Q: The target is a bacterial protein containing a transcriptional coactivator p15 (PC4) C-terminal domain.

Target sequence: MRFEFERSATEKLVIEDTEYKGRELVTLRIYFLADNEEWLPTKKGVTFKREQLEEVLAALTKIKNGG

Starting nanobody, numbered sequentially along the chain: EVQLVESGGGLVQPGGSLRLSCAASGVTGNVIVTGWFRQAPGKGREFVATHRGGTPGGRTNYADSVKGRFTISRDNAGNSVYLQMNSLRAEDTAVYYCLFIELPEGNLDDLNYYWGQGTQVTVSS

Folding the sequences together gives this model.
Amino acid sequence: MRFEFERSATEKLVIEDTEYKGRELVTLRIYFLADNEEWLPTKKGVTFKREQLEEVLAALTKIKNGG
Amino acid sequence: EVQLVESGGGLVQPGGSLRLSCAASGVTGNVIVTGWFRQAPGKGREFVATHRGGTPGGRTNYADSVKGRFTISRDNAGNSVYLQMNSLRAEDTAVYYCLFIELPEGNLDDLNYYWGQGTQVTVSS
Repeated sequence: MRFEFERSATEKLVIEDTEYKGRELVTLRIYFLADNEEWLPTKKGVTFKREQLEEVLAALTKIKNGG
Repeated sequence: EVQLVESGGGLVQPGGSLRLSCAASGVTGNVIVTGWFRQAPGKGREFVATHRGGTPGGRTNYADSVKGRFTISRDNAGNSVYLQMNSLRAEDTAVYYCLFIELPEGNLDDLNYYWGQGTQVTVSS
């Protein structure tokens, strides 16, 4: 499952779930547009374990609500 | 140490075919993108093809100039990527570089770009 958010004509934020060696992960990463033809990942990103997702959502909900 | 070794380049007549190979050693992390770029004399490095995602059914993308003629494939068991180049044209003449993009095993927030040393492809009558 993958969600994309435009940042500019040449950058986007990609939020996706992934799996590596049996571990479920969630990644937020900036991608850039190479040669106007291909999106490639950048070093700007963070990955967390899927079991942390509830805590992350709770924190984001508090930020959205102002507190 | 990660090392990428390209092979399969050479001299070929227009309309001919070549198969490039890129073998990676020392990779311990998650390789999320493999691909090929090329550089003609006096020009910048340009996109040719990428393969991303798992097998079977990973996603491929191609530069418009090579669609229908070039096919990228990946052997996850050997950490190798291939480029089958058919119906070659003079404008395909370039040094071809393979690319591996890795999420390191010990730091899932980081990522590394690895480039090969290049293999020459020359298309000439």

A: Every structure and binding outcome here is a computed prediction, not a measurement.

Q: Does G29L/L111S make the binder stick better?

A: No, predicted binding is far worse. G29 only grazes target Y20, while L111, in CDR3, rests against target P41, T42 and K43. The variant has no reliable pose. Losing leucine's hydrophobic bulk is a plausible cause, though the two changes cannot be separated.

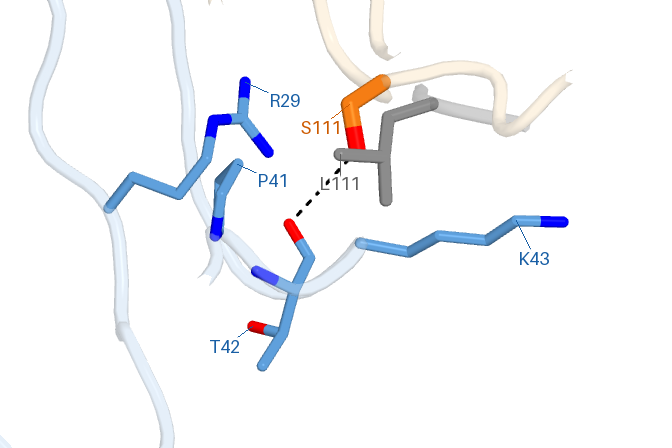
L111S beside target R29, P41, T42 and K43, with the old side chain gray, the new one orange and target residues blue. The close-ups each come from a single predicted structure, whose polar contacts are dashed; the text goes by what most predictions agree on, which may be fewer bonds.

Q: Say whether N30Y/I101L raises binding.

A: It doesn't; predicted binding is flat. In CDR1, Y30 keeps asparagine's contact with target Y20 and adds packing and a hydrogen bond to target T18. L101 meets target P41 as isoleucine does. Binder Y113 loses its packing against target L40, perhaps offsetting the gain.

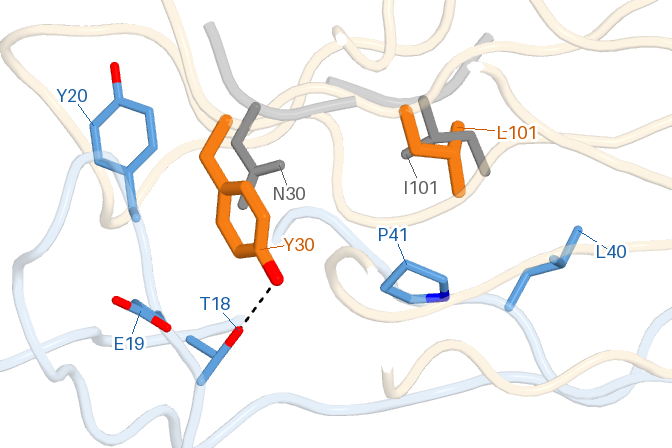
N30Y/I101L near target T18, Y20, L40 and P41.

Q: Is T50V/R52L better, worse or a tie?

A: Worse, in the prediction. In CDR2, T50 hydrogen-bonds to target E38, while R52 forms a salt bridge with it and bonds to the backbone of target W39. No dependable pose emerges afterward, probably because neither hydrophobic replacement can partner that carboxylate.

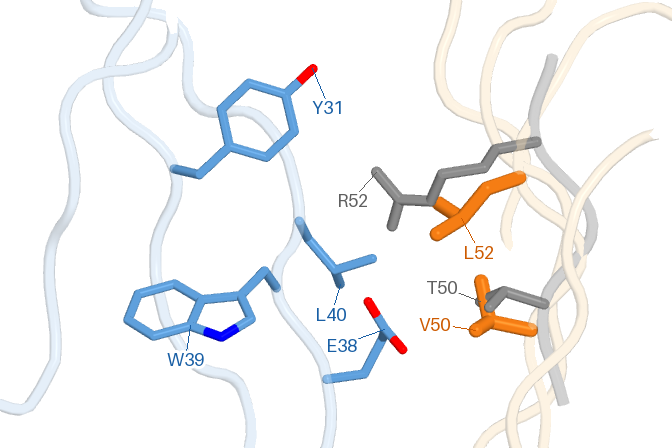
T50V/R52L near target Y31, E38, W39 and L40.

Q: Assume N30E is introduced. Is binding predicted to drop?

A: Yes, it is predicted to drop. N30 lies against target Y20, and with glutamate the binder cannot be placed reliably. A negative charge may sit poorly beside that aromatic ring.

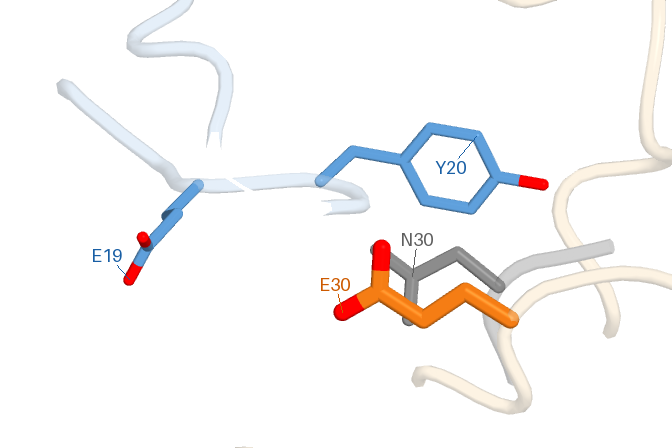
N30E beside target E19 and Y20.

Q: Should D109S/L111V bind worse than the best design so far, still the starting one?

A: No, it is expected to bind better, and both changes carry forward. Like aspartate, S109 touches target V46 and keeps backbone-mediated hydrogen bonds with target R29 and T47. V111 retains leucine's contacts with target P41, T42 and K43 and adds R29. Compact valine may fit more snugly, though either change could be responsible. The gain comes despite binder V33 leaving target P41 and binder L108 losing its bond to target R29.

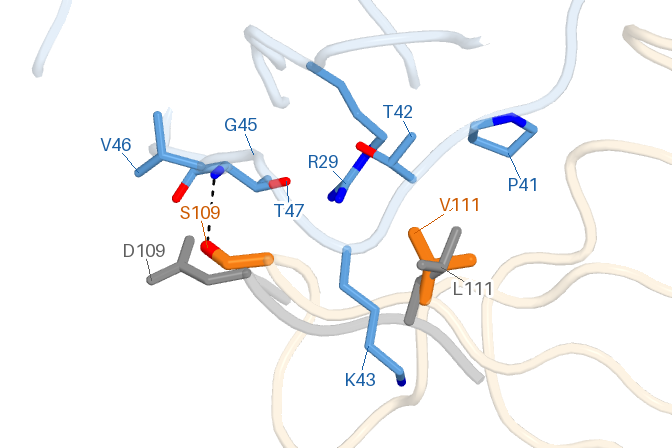
D109S/L111V among target R29, P41, T42, K43, V46 and T47.

Q: Does R52M/I101D bind better or worse than that design?

A: Far worse; predicted binding drops, with no trustworthy pose. Methionine cannot reproduce arginine's bonds to target E38 and W39, and aspartate puts a charge where I101 meets the nonpolar ring of target P41. Either could be costly.

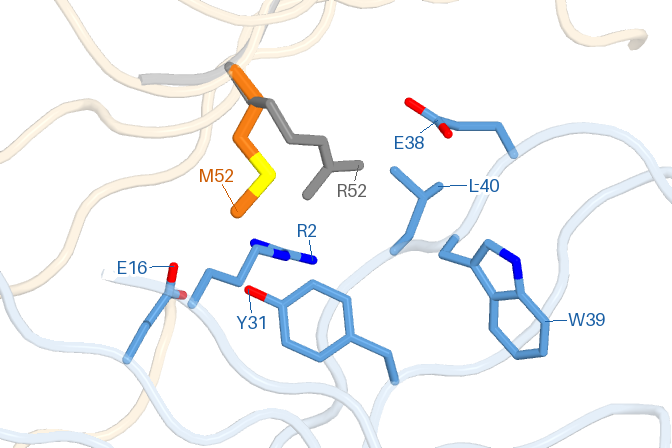
R52M, laid onto the earlier design's pose, near target R2, E38 and W39.

Q: Does T50G/V111Y improve the binder's hold?

A: No, modelled binding is much weaker, and no pose is convincing. Glycine removes the hydroxyl that bonds to target E38, while tyrosine may crowd the space valine fills between target R29, P41, T42 and K43.

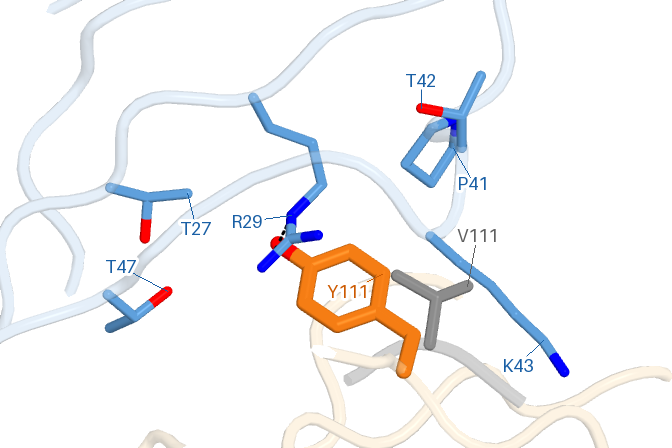
V111Y near target R29, P41, T42 and K43.

Q: Does R59S/S109G raise binding?

A: It doesn't; it lowers predicted binding. S59 removes a positive charge near target R2 but makes no lasting contact. G109 keeps the backbone bond to target R29 yet loses serine's contacts with target V46 and T47. Binder L108 and V111 also lose some packing, so glycine may loosen this stretch of CDR3.

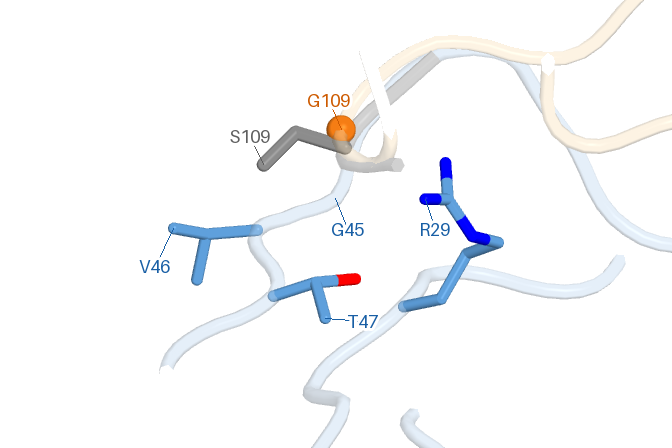
S109G beside target R29, G45, V46 and T47.

Q: How would you tag I32Y: better, worse or tie?

A: Worse, as computed. Tyrosine keeps isoleucine's contact with target P41 and adds packing and hydrogen bonds to target E16 and Y31, while binder L108 loses target L25. These contacts don't readily explain the drop.

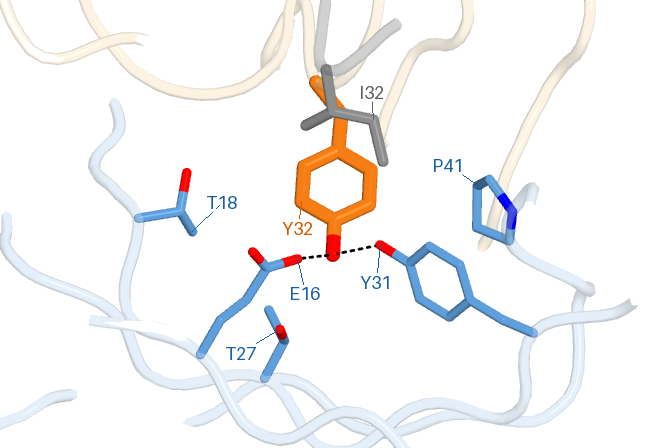
I32Y near target E16, Y31 and P41.

Q: With L103Q, is binding predicted to drop?

A: No, it is predicted to rise, and the change is kept. Leucine only brushes target T27 and R29; glutamine does likewise and also skims target T47. The new hydrogen bonds appear elsewhere: binder G29 and E105 to target Y20, and binder N112 to target K43. A polar residue here may let the loops settle more favorably.

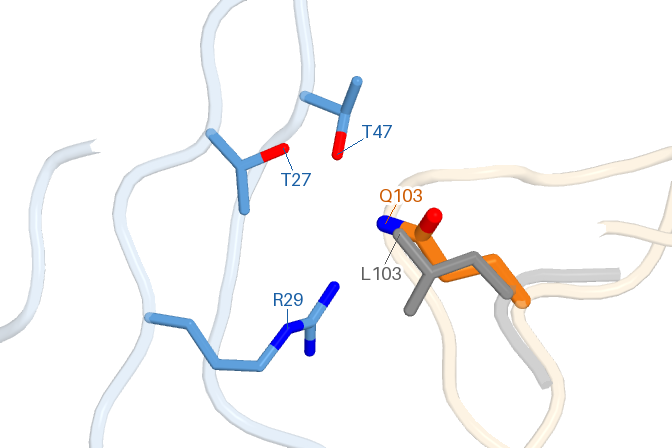
L103Q near target T27, R29 and T47.

Q: Should E105Q bind worse than the best design so far?

A: No, it is expected to bind about the same. E105 forms salt bridges with target K21 and R23, and both packs against and bonds to target Y20. Glutamine scarcely reaches Y20 and K21. Perhaps those interactions only just repay the cost of pulling glutamate from water. E105 stays.

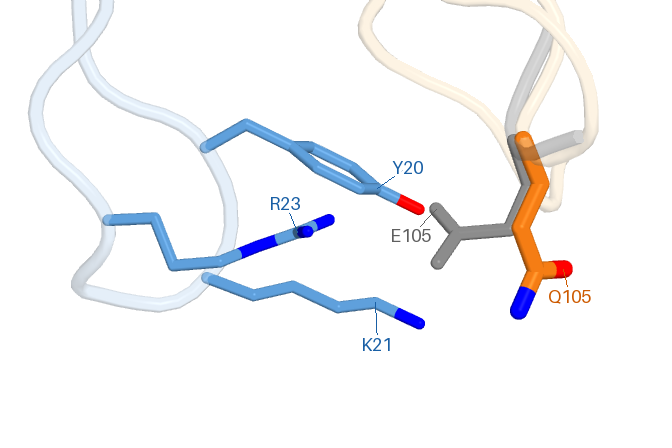
E105Q beside target Y20, K21 and R23.

Q: Does T28N bind better or worse?

A: Neither; the prediction is about the same, so T28 stays. Both residues bond to target Y20 through their own backbone, which probably explains the tolerance.

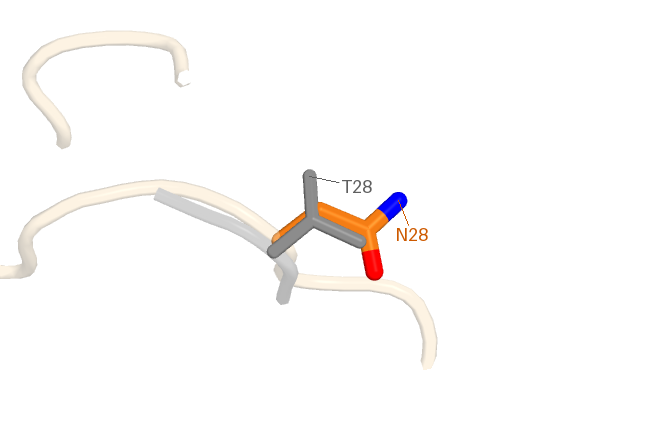
T28N, with no target residue close enough to be drawn.

Q: Does E105P/L108G make the binder stick better?

A: No, predicted binding falls sharply. E105 engages target Y20, K21 and R23, while L108 lies against target Y20, L25 and T47 and makes a backbone bond to T47. Neither replacement stays in touch with the target. Since glutamine is tolerated at 105, the likelier causes are the missing leucine or a loop reshaped by proline and glycine.

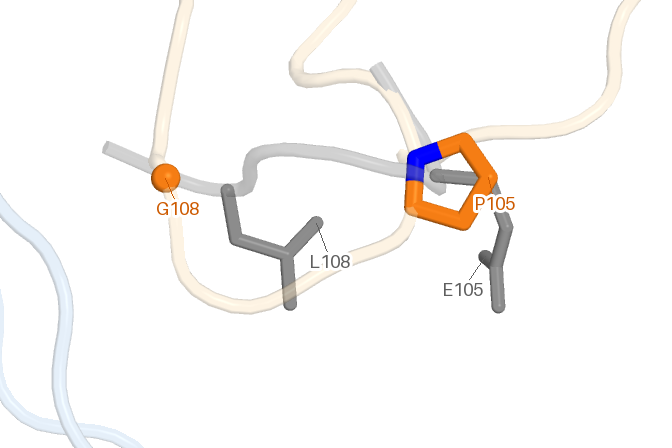
E105P/L108G, with the old binder laid onto the new pose and no target residue near enough to draw.

Q: Say whether I101F/V111N raises binding.

A: It doesn't; computed binding is far lower, with no reliable pose. Phenylalanine may be too bulky for isoleucine's place on target P41, and asparagine too polar for valine's place against target R29, T42 and K43.

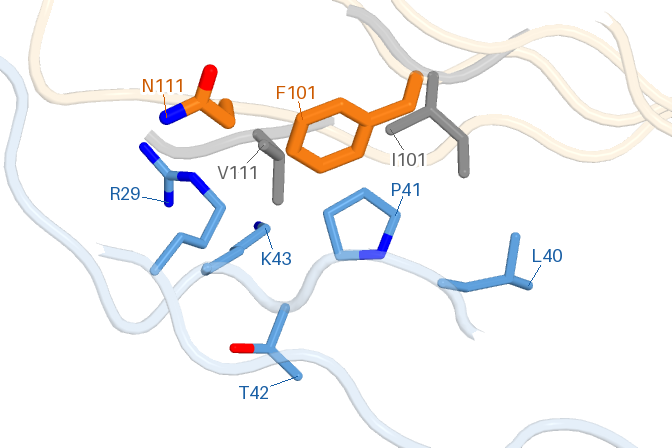
I101F/V111N near target R29, P41, T42 and K43.

Q: Better, worse or tie for S109Q/V111W?

A: Far worse, by prediction, and the binder's placement becomes uncertain. S109 sits against target V46 and T47, and V111 against target R29, T42 and K43. Both take part in backbone hydrogen bonds that require close approach, which larger side chains may prevent.

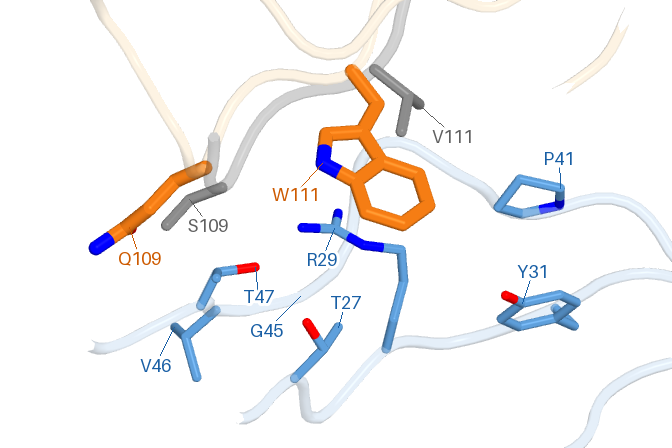
S109Q/V111W near target R29, P41, V46 and T47.

Q: Suppose R59K/I101V is introduced. Is binding predicted to drop?

A: No, it is predicted to stay level, and neither change is kept. R59 sits near the like-charged target R2, whereas lysine has no consistent partner. The shorter V101 hardly reaches target P41, but binder V33 regains contact there, possibly compensating. Binder R52 also loses its bond to target W39.

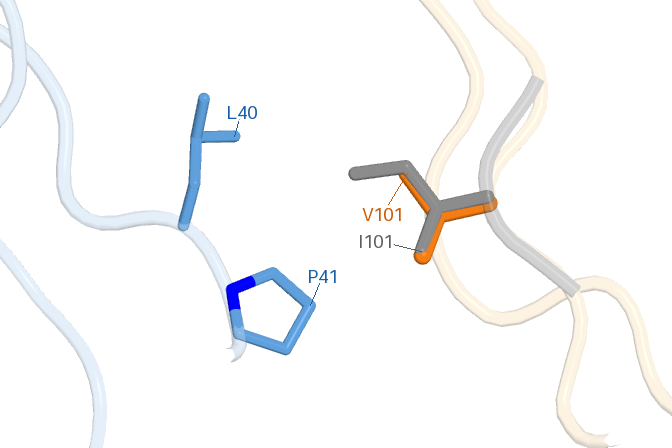
I101V beside target L40 and P41.

Q: Should N30L/R52H bind worse than the best design so far?

A: No, it is expected to bind better, and both changes are kept. L30 only grazes target T18, E19 and Y20, where asparagine rests against Y20. H52 trades arginine's salt bridge with target E38 for a hydrogen bond and gives up target W39. Being mostly neutral, histidine may ease repulsion from target R2 while still partnering E38, which leucine and methionine cannot do. Neither change appears alone, so the credit is unresolved.

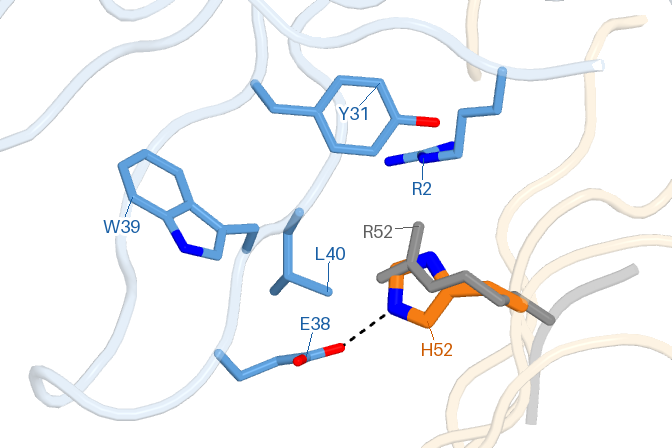
R52H near target R2, E38 and W39.

Q: Which design is best overall?

A: The one carrying N30L/R52H/L103Q/D109S/L111V. It is predicted to bind far better than the start, with a confidently modelled interface.

Its sequence: EVQLVESGGGLVQPGGSLRLSCAASGVTGLVIVTGWFRQAPGKGREFVATHHGGTPGGRTNYADSVKGRFTISRDNAGNSVYLQMNSLRAEDTAVYYCLFIEQPEGNLSDVNYYWGQGTQVTVSS

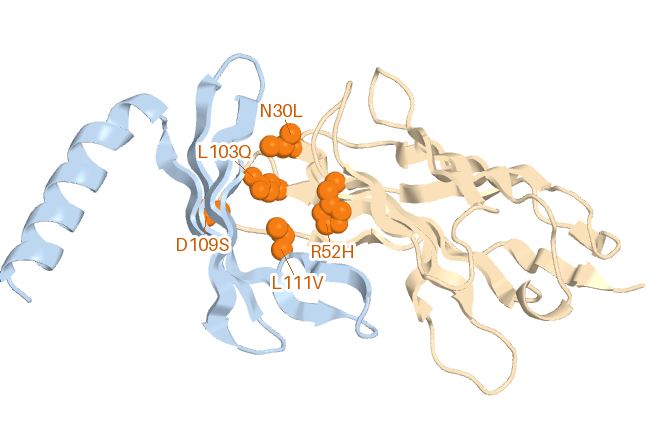
The whole final complex, with the target pale blue, the binder pale orange and side chains that differ from the start as orange spheres.

Q: What does this target want from a binder?

A: The predictions favor hydrogen-bond donors around target E38, supplied by binder T50, H52 and N61, with framework F47 packed alongside. Target P41 suits moderate aliphatic side chains at binder 32, 33 and 101.

In CDR3, they favor leucine at 108 against target Y20 and T47, a small polar residue at 109 beside target V46, and compact, hydrophobic valine at 111 against target R29, T42 and K43. Binder D110 and N112 add polar contacts to target K43, and binder Y113 covers target L40. Glutamine is preferred to leucine at binder 103, while 28, 59 and 105 accept conservative changes.

The predictions disfavor glutamate at binder 30 and tyrosine at 32, despite the latter's extra contacts. With less certainty, because the changes come in pairs, they also disfavor stripping target E38 of polar partners, charge or aromatic bulk at binder 101, proline at 105, glycine at 108 or 109, glutamine at 109, and polar or aromatic residues at 111.